# Nanobody design against a bacterial SCP2 domain-containing protein

The target is a bacterial SCP2 domain-containing protein, and the sequence used may be just one domain of it. The site is mostly helical, with contributions from a strand and a loop.

Target sequence: MTAATRAPSAQAWADAFAEASNTDPEIQAHGKYFTCSYLLDATERSYVVEVQSGRVTNVAVDPGPLDVAYDFAIRASAETWRGFGEPVPAPMFHGIWAATFQRDMRLEGKVLVLMQNLRCITRQIELLRVVGAPV

Starting nanobody: QVQLQESGGGVVGPGGSLRLACAFSGRISSIFLAAWFRQTPGEERDFVAAILWSDGIASYGDFVEGRFTITRDNAKNTVNLQMNFLKPEDTADYYCAARVRISGTGDLDYWGQGTQVTVSS

Predicted starting complex, target first:
């Protein structure tokens, strides 16, 4: 037990996100080539999501500086991410593009990899309506 | 530092076509994303289409339903939106946007002033 009592909600979120993604029918149907890693960065909380052939294999909570091995990052304030976590999000939060141009969301790194997997990544972002924001 | 000028808007009947263009000028070498949005009075801007400048890979809003195509022309420094099978609900002000990635960590967004598309029944 290394830090068991300090951030149980973050690990619970990570487990729930992986489970929601791994049981999602759209990702199962379209995720054959969905293989990448990416950072979900909410400023004071972050996760690295690792995906292999449509399956989330790991969600690392608050990665250290040496854990920067990911293809791309999606960065935003906690407030912006909370917008995606509402059960019925405002239109600004129906995908990443409105937020990237009209709120504080930024895309960094190998954005080509993001675009190549956008259908599945968009679906994972939609799952925040059920799992909650990654804050 | 980057100026965007839309053109090609106008009035068309249902089922018609229009081609919007967005011309970039200024410090355009750092554009990494371009996009089209649309807005009706009293509402927030809706995402229409985006294109990754380097590779030309595009994404579309759900309402597009295969009717619109975004393309870019590196030689003319333009991004275009071909709109086919237009419906009255496509009536809106259409805005182009560009994201400029400054070396290091900075992204800056630029917006055009908009061009009106009216699909009259």
């Amino acid at each position: 037990m290394t830090a068991a009592t300090r951030a149980p909600s973050a690990q619970a979120w990570a487990d729930a996100f992986a489970e929601a993604s791994n049981t999602d029918p759209e990702i199962q149907a379209h995720g054959k080539y969905f293989t990448c890693s990416y950072l979900l960065d909410a400023t004071e909380r972050s996760y690295v999501v690792e995906v292999q052939s449509g399956r989330v294999t790991n969600v690392a909570v608050d990665p250290g500086p040496l854990d920067v091995a990911y293809d791309f990052a999606i960065r935003a304030s906690a407030e912006t991410w909370r917008g995606f976590g509402e059960p019925v999000p405002a239109p600004m939060f129906h995908g990443i593009w409105a937020a990237t141009f009209q709120r504080d969301m930024r895309l960094e790194g190998k954005v080509l990899v993001l675009m190549q997997n956008l259908r599945c990544i968009t679906r994972q972002i939609e799952l925040l309506r059920v799992v909650g924001a990654p804050v | 530092q980057v100026q965007l000028q839309e053109s090609g808007g106008g009035v068309v009947g249902p089922g018609g076509s229009l081609r919007l263009a967005c011309a970039f000028s200024g410090r355009i070498s750092s554009i990494f994303l371009a996009a089209w949005f649309r807005q009706t009075p009293g509402e927030e801007r809706d995402f229409v289409a985006a294109i990754l400048w380097s590779d030309g890979i595009a994404s579309y809003g759900d309402f597009v339903e295969g009717r619109f195509t975004i393309t870019r022309d590196n030689a003319k420094n333009t991004v275009n939106l071909q709109m086919n099978f237009l419906k009255p609900e496509d009536t809106a002000d259409y805005y182009c946007a560009a994201r400029v990635r400054i070396s290091g960590t900075g992204d800056l967004d630029y917006w055009g002033q908009g061009t009106q598309v009216t699909v009259s029944s």

Numbering runs sequentially along each chain and does not follow an antibody scheme. The target presents the aromatic residues Trp97 and Phe101, a strand from Arg106 to Glu108, and a helical patch that includes Val111, Leu112 and Met115.

Every structure and binding effect described here is a computed prediction, not a measurement. Each mutant is built on and compared with the current lead, the best design so far.

## The CDR2 face and the target strand

The first mutant, I57S with R101L, ranks lower than the starting design. In the starting nanobody, Ile57 of CDR2 rests against target Met115, and Arg101 of CDR3 hydrogen-bonds to the backbone of target Leu107. Serine offers less nonpolar surface and a leucine side chain cannot donate that bond, so either could be costly, though the mutant has no reliable pose to check.

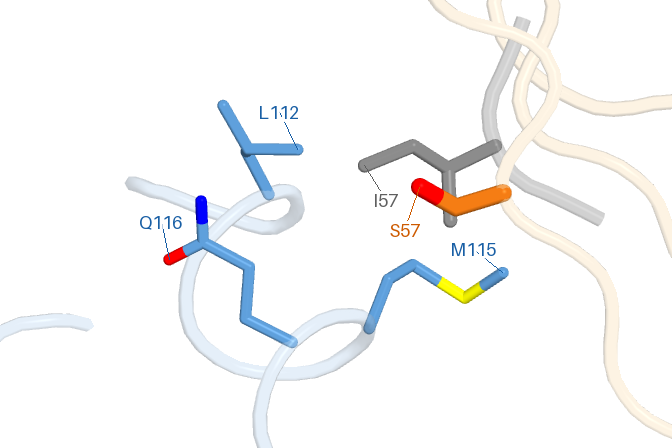
I57S near target Leu112, Met115 and Gln116, with the old side chain gray, the new one orange and target residues blue. Only one of the repeated predictions is pictured each time, with dashes for its possible hydrogen bonds; only those that persist from model to model count as bonds in the text.

A50D with S59A, both in CDR2, is strongly disfavored by the calculation. Both original residues lie against target Trp97, and Ser59 also hydrogen-bonds to it. The mutant cannot be placed with confidence, but burying a carboxylate beside the indole ring while removing a hydrogen-bond partner is a plausible explanation.

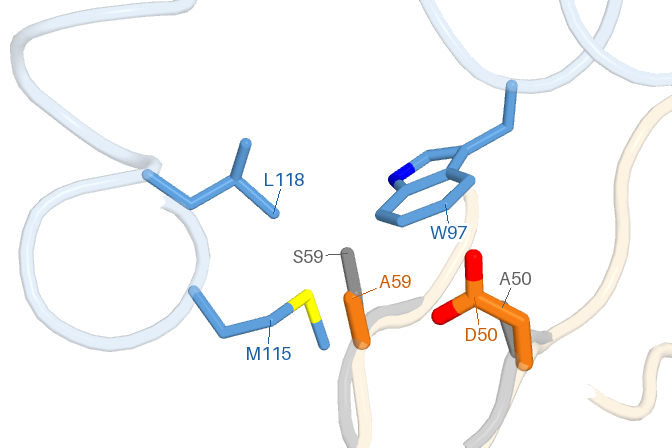
A50D and S59A laid onto the earlier design's pose, with target Trp97, Met115 and Leu118.

The combination of F32D and D107Q scores below the current lead. Phe32 in CDR1 covers target Val111, whereas aspartate there finds no consistent partner. In CDR3, Asp107 only grazes target Leu107, and glutamine is similarly marginal beside Arg106 and Leu107. The lost hydrophobic contact seems the likelier cause.

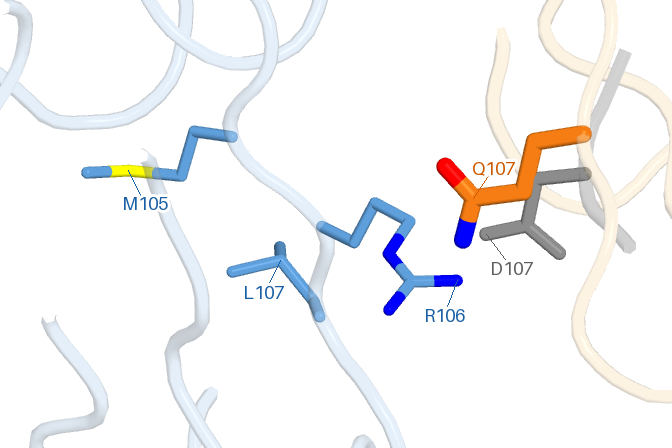
D107Q beside target Met105, Arg106 and Leu107.

R101L with D107T is predicted to be harmful, so the starting design stays in place. No dependable pose emerges. Binder Asp107 has little contact to lose, while Arg101 supplies the bond to the target's Leu107 backbone. Two setbacks involving R101L suggest that this bond matters, although the mutation is never tested alone.

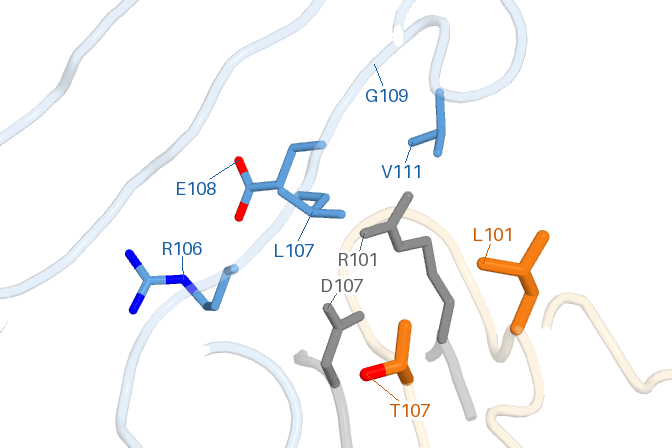
R101L and D107T with target Arg106, Leu107, Glu108, Gly109 and Val111.

## The interface rim near Phe101 and Leu112

D55N with D109P ranks far higher and becomes the current lead. Asp55 in CDR2 sits against target Leu112, which asparagine merely brushes. Asp109 in CDR3 lightly touches target Thr100, Phe101 and Arg106, and proline keeps only a faint contact with Phe101. These contacts do not explain the gain. Removing charge near nonpolar surface or altering the shape of CDR3 might contribute.

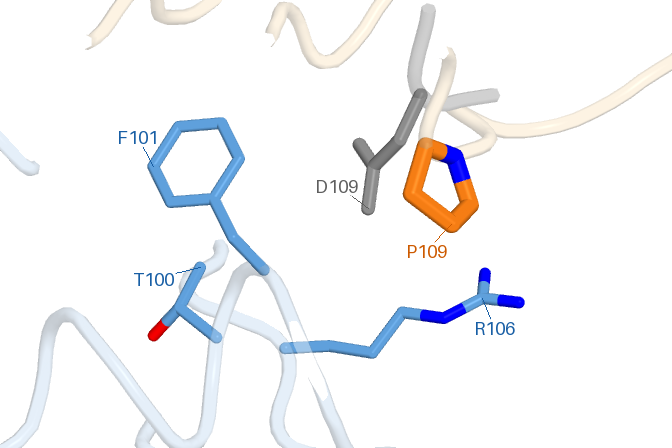
D109P near target Thr100, Phe101 and Arg106.

The calculation disfavors I57F with D107T. Binder Ile57 now meets target Leu112 and Met115, and phenylalanine keeps both while reaching Gln116. Threonine at binder position 107 gives up the aspartate's slight contact with target Arg106. The ring may fit less well despite its reach, or a negative charge near that arginine may be useful here.

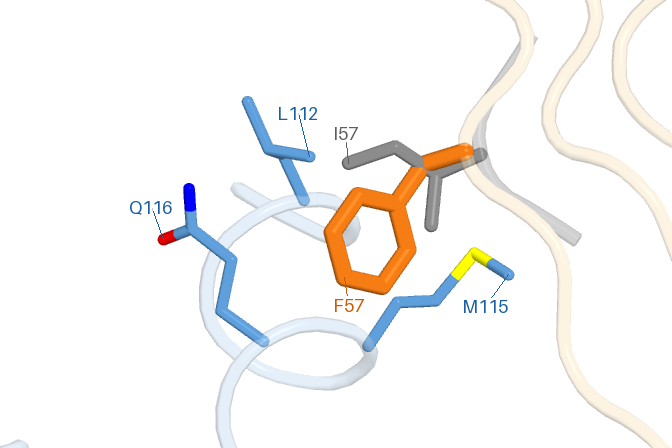
I57F with target Leu112, Met115 and Gln116.

## The aromatic pair Trp97 and Phe101

L33M with A50W scores far below the current lead. Leu33 in CDR1 and Ala50 in CDR2 both press against target Trp97. Replacing a methyl group with an indole probably overfills that space, but without a trustworthy pose the effect of either mutation remains uncertain.

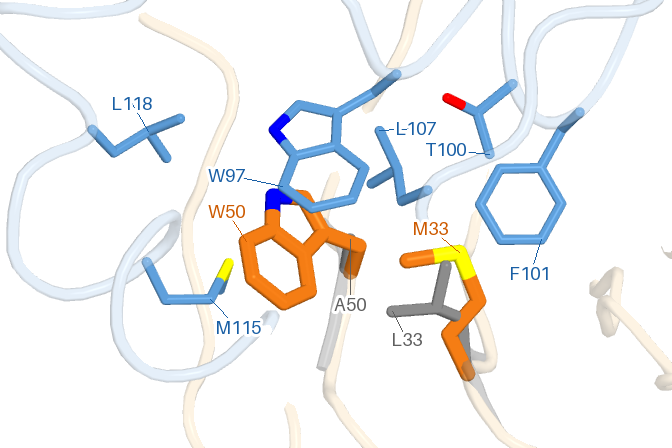
L33M and A50W laid onto the earlier design's pose, with target Trp97, Thr100, Phe101, Leu107, Met115 and Leu118.

A50V with P109T is favored by the calculation, and both mutations are carried forward. Val50 retains the alanine's contact with target Trp97 and extends to Phe101. Where proline only skimmed Phe101, Thr109 lies against it and hydrogen-bonds to its backbone. A modestly larger hydrophobe and a new polar bond could each help.

Elsewhere, binder Leu33 reaches target Phe101, and binder Arg99 gains a bond to the Met105 backbone. Binder Ser59 loses its close fit with Trp97, and binder Arg101 comes near the like-charged target Arg106.

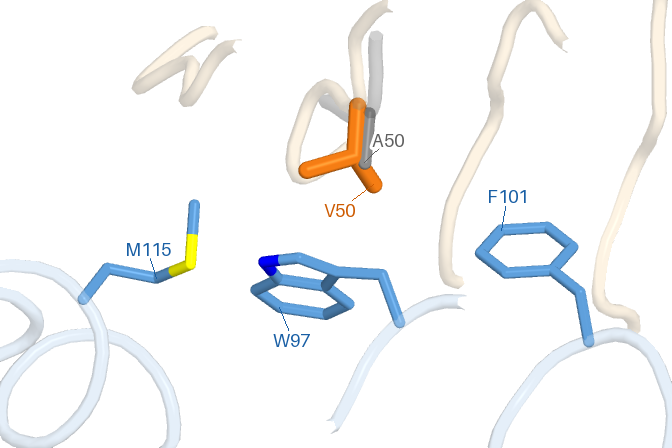
A50V with target Trp97, Phe101 and Met115.

N55D with R99K scores above the current lead and replaces it. The restored Asp55 again lies firmly against target Leu112. In CDR3, Lys99 keeps the arginine's bond to the target Thr100 backbone and its contact with Phe101, while trading the Met105 bond for a closer fit against Thr100. The slimmer lysine may suit this spot, though the reversion could also contribute.

Framework Phe37 gains contact with target Gln102. Meanwhile, binder Asp107 loses a salt bridge to target Arg106, and Thr109 loses its bond and close contact with Phe101, so neither interaction appears essential.

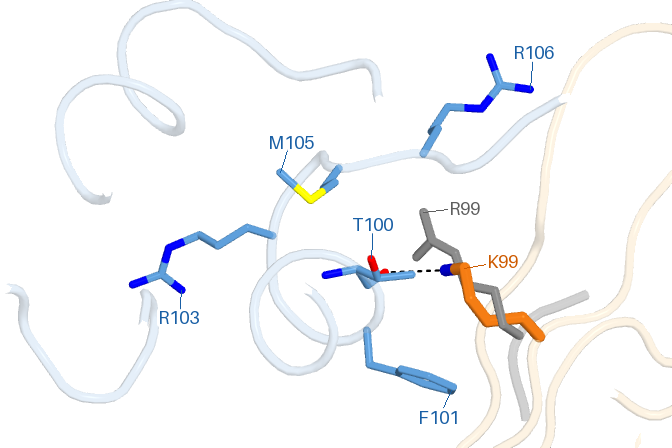
R99K with target Thr100, Phe101, Arg103, Met105 and Arg106.

## Between the aromatic pair and the Met115 helix

S59L with A97N is predicted to be harmful. By now, binder Ser59 only brushes target Trp97, Met115 and Leu118, and leucine engages the latter two more fully. Asn97 in CDR3 contacts target Phe101 as alanine does, but binder Leu33 loses its contact with Trp97. That loss, or a polar amide against an aromatic ring, may outweigh the added packing.

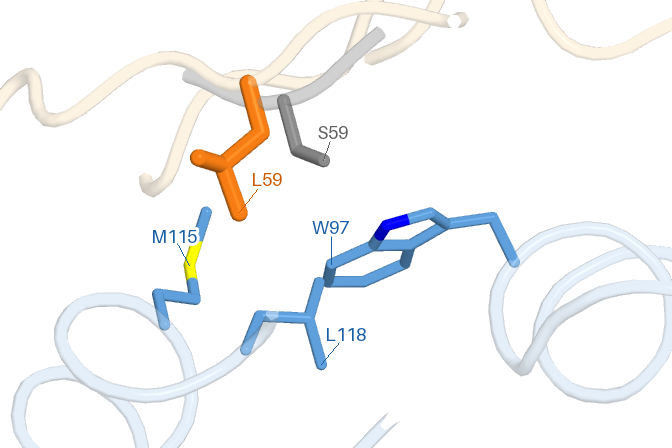
S59L with target Trp97, Met115 and Leu118.

A mutant carrying L33V and L52I ranks far lower. Val33 still meets target Trp97 and Phe101. In CDR2, however, Leu52 covers target Val111 and Leu112, whereas isoleucine contacts Trp97 and Met115 instead. Binder Asp55 also parts from Leu112, and Ile57 from Gln116. Both new side chains branch close to the backbone, which may shift how CDR2 sits on the helix.

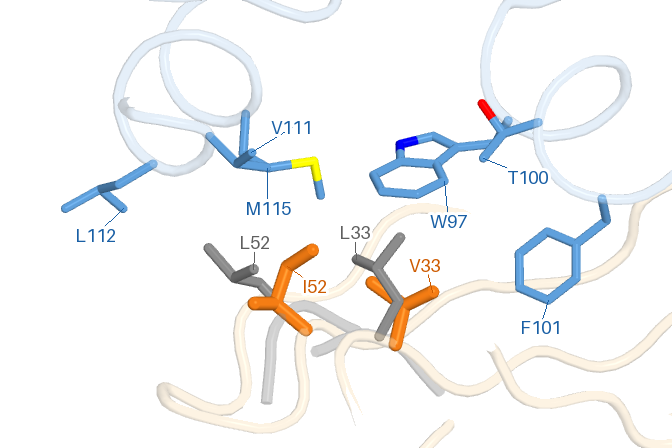
L33V and L52I with target Trp97, Thr100, Phe101, Val111, Leu112 and Met115.

S59Y with A97W is heavily disfavored by the calculation. Binder Ser59 sits loosely by target Trp97, Met115 and Leu118, while binder Ala97 lies directly against Phe101. Two large rings probably crowd these positions, though the modelled complex is too uncertain to show it.

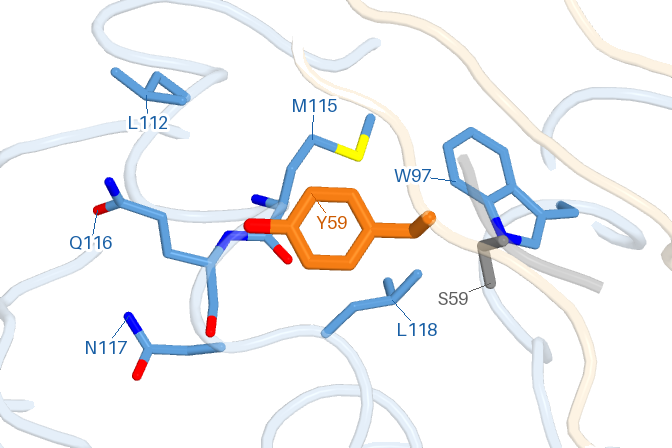
S59Y with target Trp97, Leu112, Met115, Gln116, Asn117 and Leu118.

Pairing L52Y with S59M gives a mutant that scores far below the current lead. Tyr52 keeps the leucine's contacts with target Val111 and Leu112 and adds Met115, while Met59 settles against Leu118. At the same time, binder Phe32 loses target Val111, Leu33 loses Phe101, and Asp55 loses Leu112. The larger side chains appear to gain contacts at their neighbors' expense.

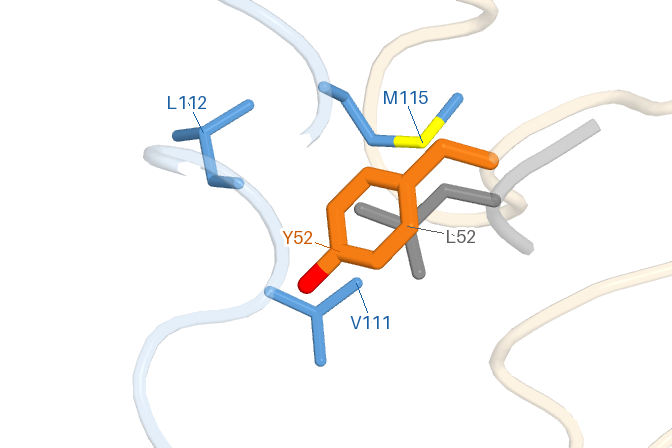
L52Y with target Val111, Leu112 and Met115.

L33I with A35V, both in CDR1, is predicted to be very harmful. Position 33 still touches target Trp97 and Phe101, and position 35 still touches Phe101. Binder Thr109 regains contact with Phe101, but Val50 loses it, and Phe37 separates from target Gln102. Branching near the backbone may disturb a closely fitted pocket around the ring.

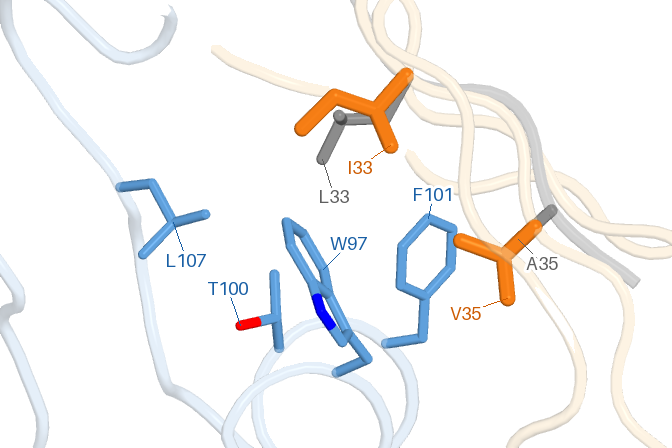
L33I and A35V with target Trp97, Thr100, Phe101 and Leu107.

L52Y with A58M ranks lower than the current lead. Tyr52 again adds target Met115 to Val111 and Leu112. Ala58 in CDR2 hardly reaches Met115, and methionine there makes no lasting contact. Both Tyr52 mutants fall behind, which suggests that leucine fits better. The smaller drop here implies that A58M is easier to accommodate alongside it than S59M.

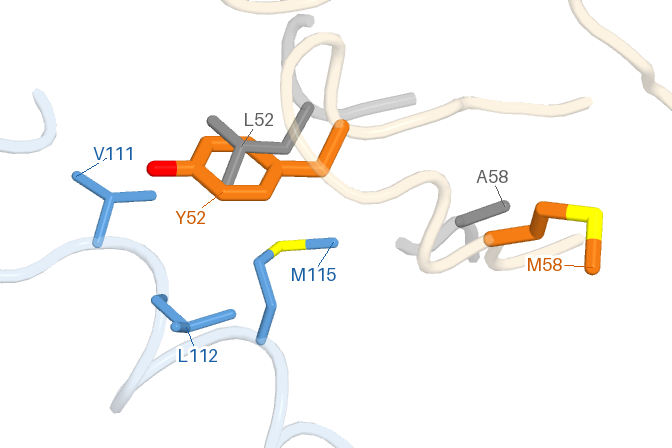
L52Y and A58M with target Val111, Leu112 and Met115.

## The whole interface

The best design is the lead produced by N55D with R99K, and it ranks far higher than the start. Its net mutations are A50V, R99K and D109T, since position 55 has returned to aspartate. Its interface is predicted with confidence.

Final nanobody: QVQLQESGGGVVGPGGSLRLACAFSGRISSIFLAAWFRQTPGEERDFVAVILWSDGIASYGDFVEGRFTITRDNAKNTVNLQMNFLKPEDTADYYCAAKVRISGTGDLTYWGQGTQVTVSS

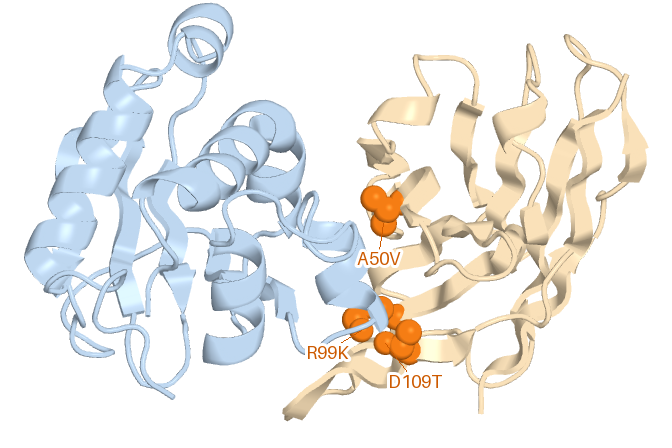
The final complex, with the target pale blue, the binder pale orange and side chains that differ from the start as orange spheres.

The predictions favor a snug, largely nonpolar cradle for target Trp97 and Phe101. Binder Leu33 and Val50 touch both rings, framework Phe47 meets Trp97, and Ala35, Ala97 and framework Phe37 and Trp111 surround Phe101. On the neighboring helix, binder Phe32, Leu52 and Ile57 provide hydrophobic cover for Val111, Leu112 and Met115, with Asp55 alongside. Long hydrogen-bond donors, Lys99 and Arg101, reach the target backbone at Thr100 and Leu107. At binder position 109, both improved designs that introduce a new residue use an uncharged one.

Because every mutant changes two positions, individual preferences remain inferences. With that caution, the calculations favor keeping leucine at 33 and 52, alanine at 35 and 97, serine at 59, and a modest hydrophobe at 50. They argue against charge at 32 or 50, large rings at 50, 52, 57, 59 or 97, and loss of the donor at 101. Even a conservative substitution deserves care when it displaces neighboring contacts.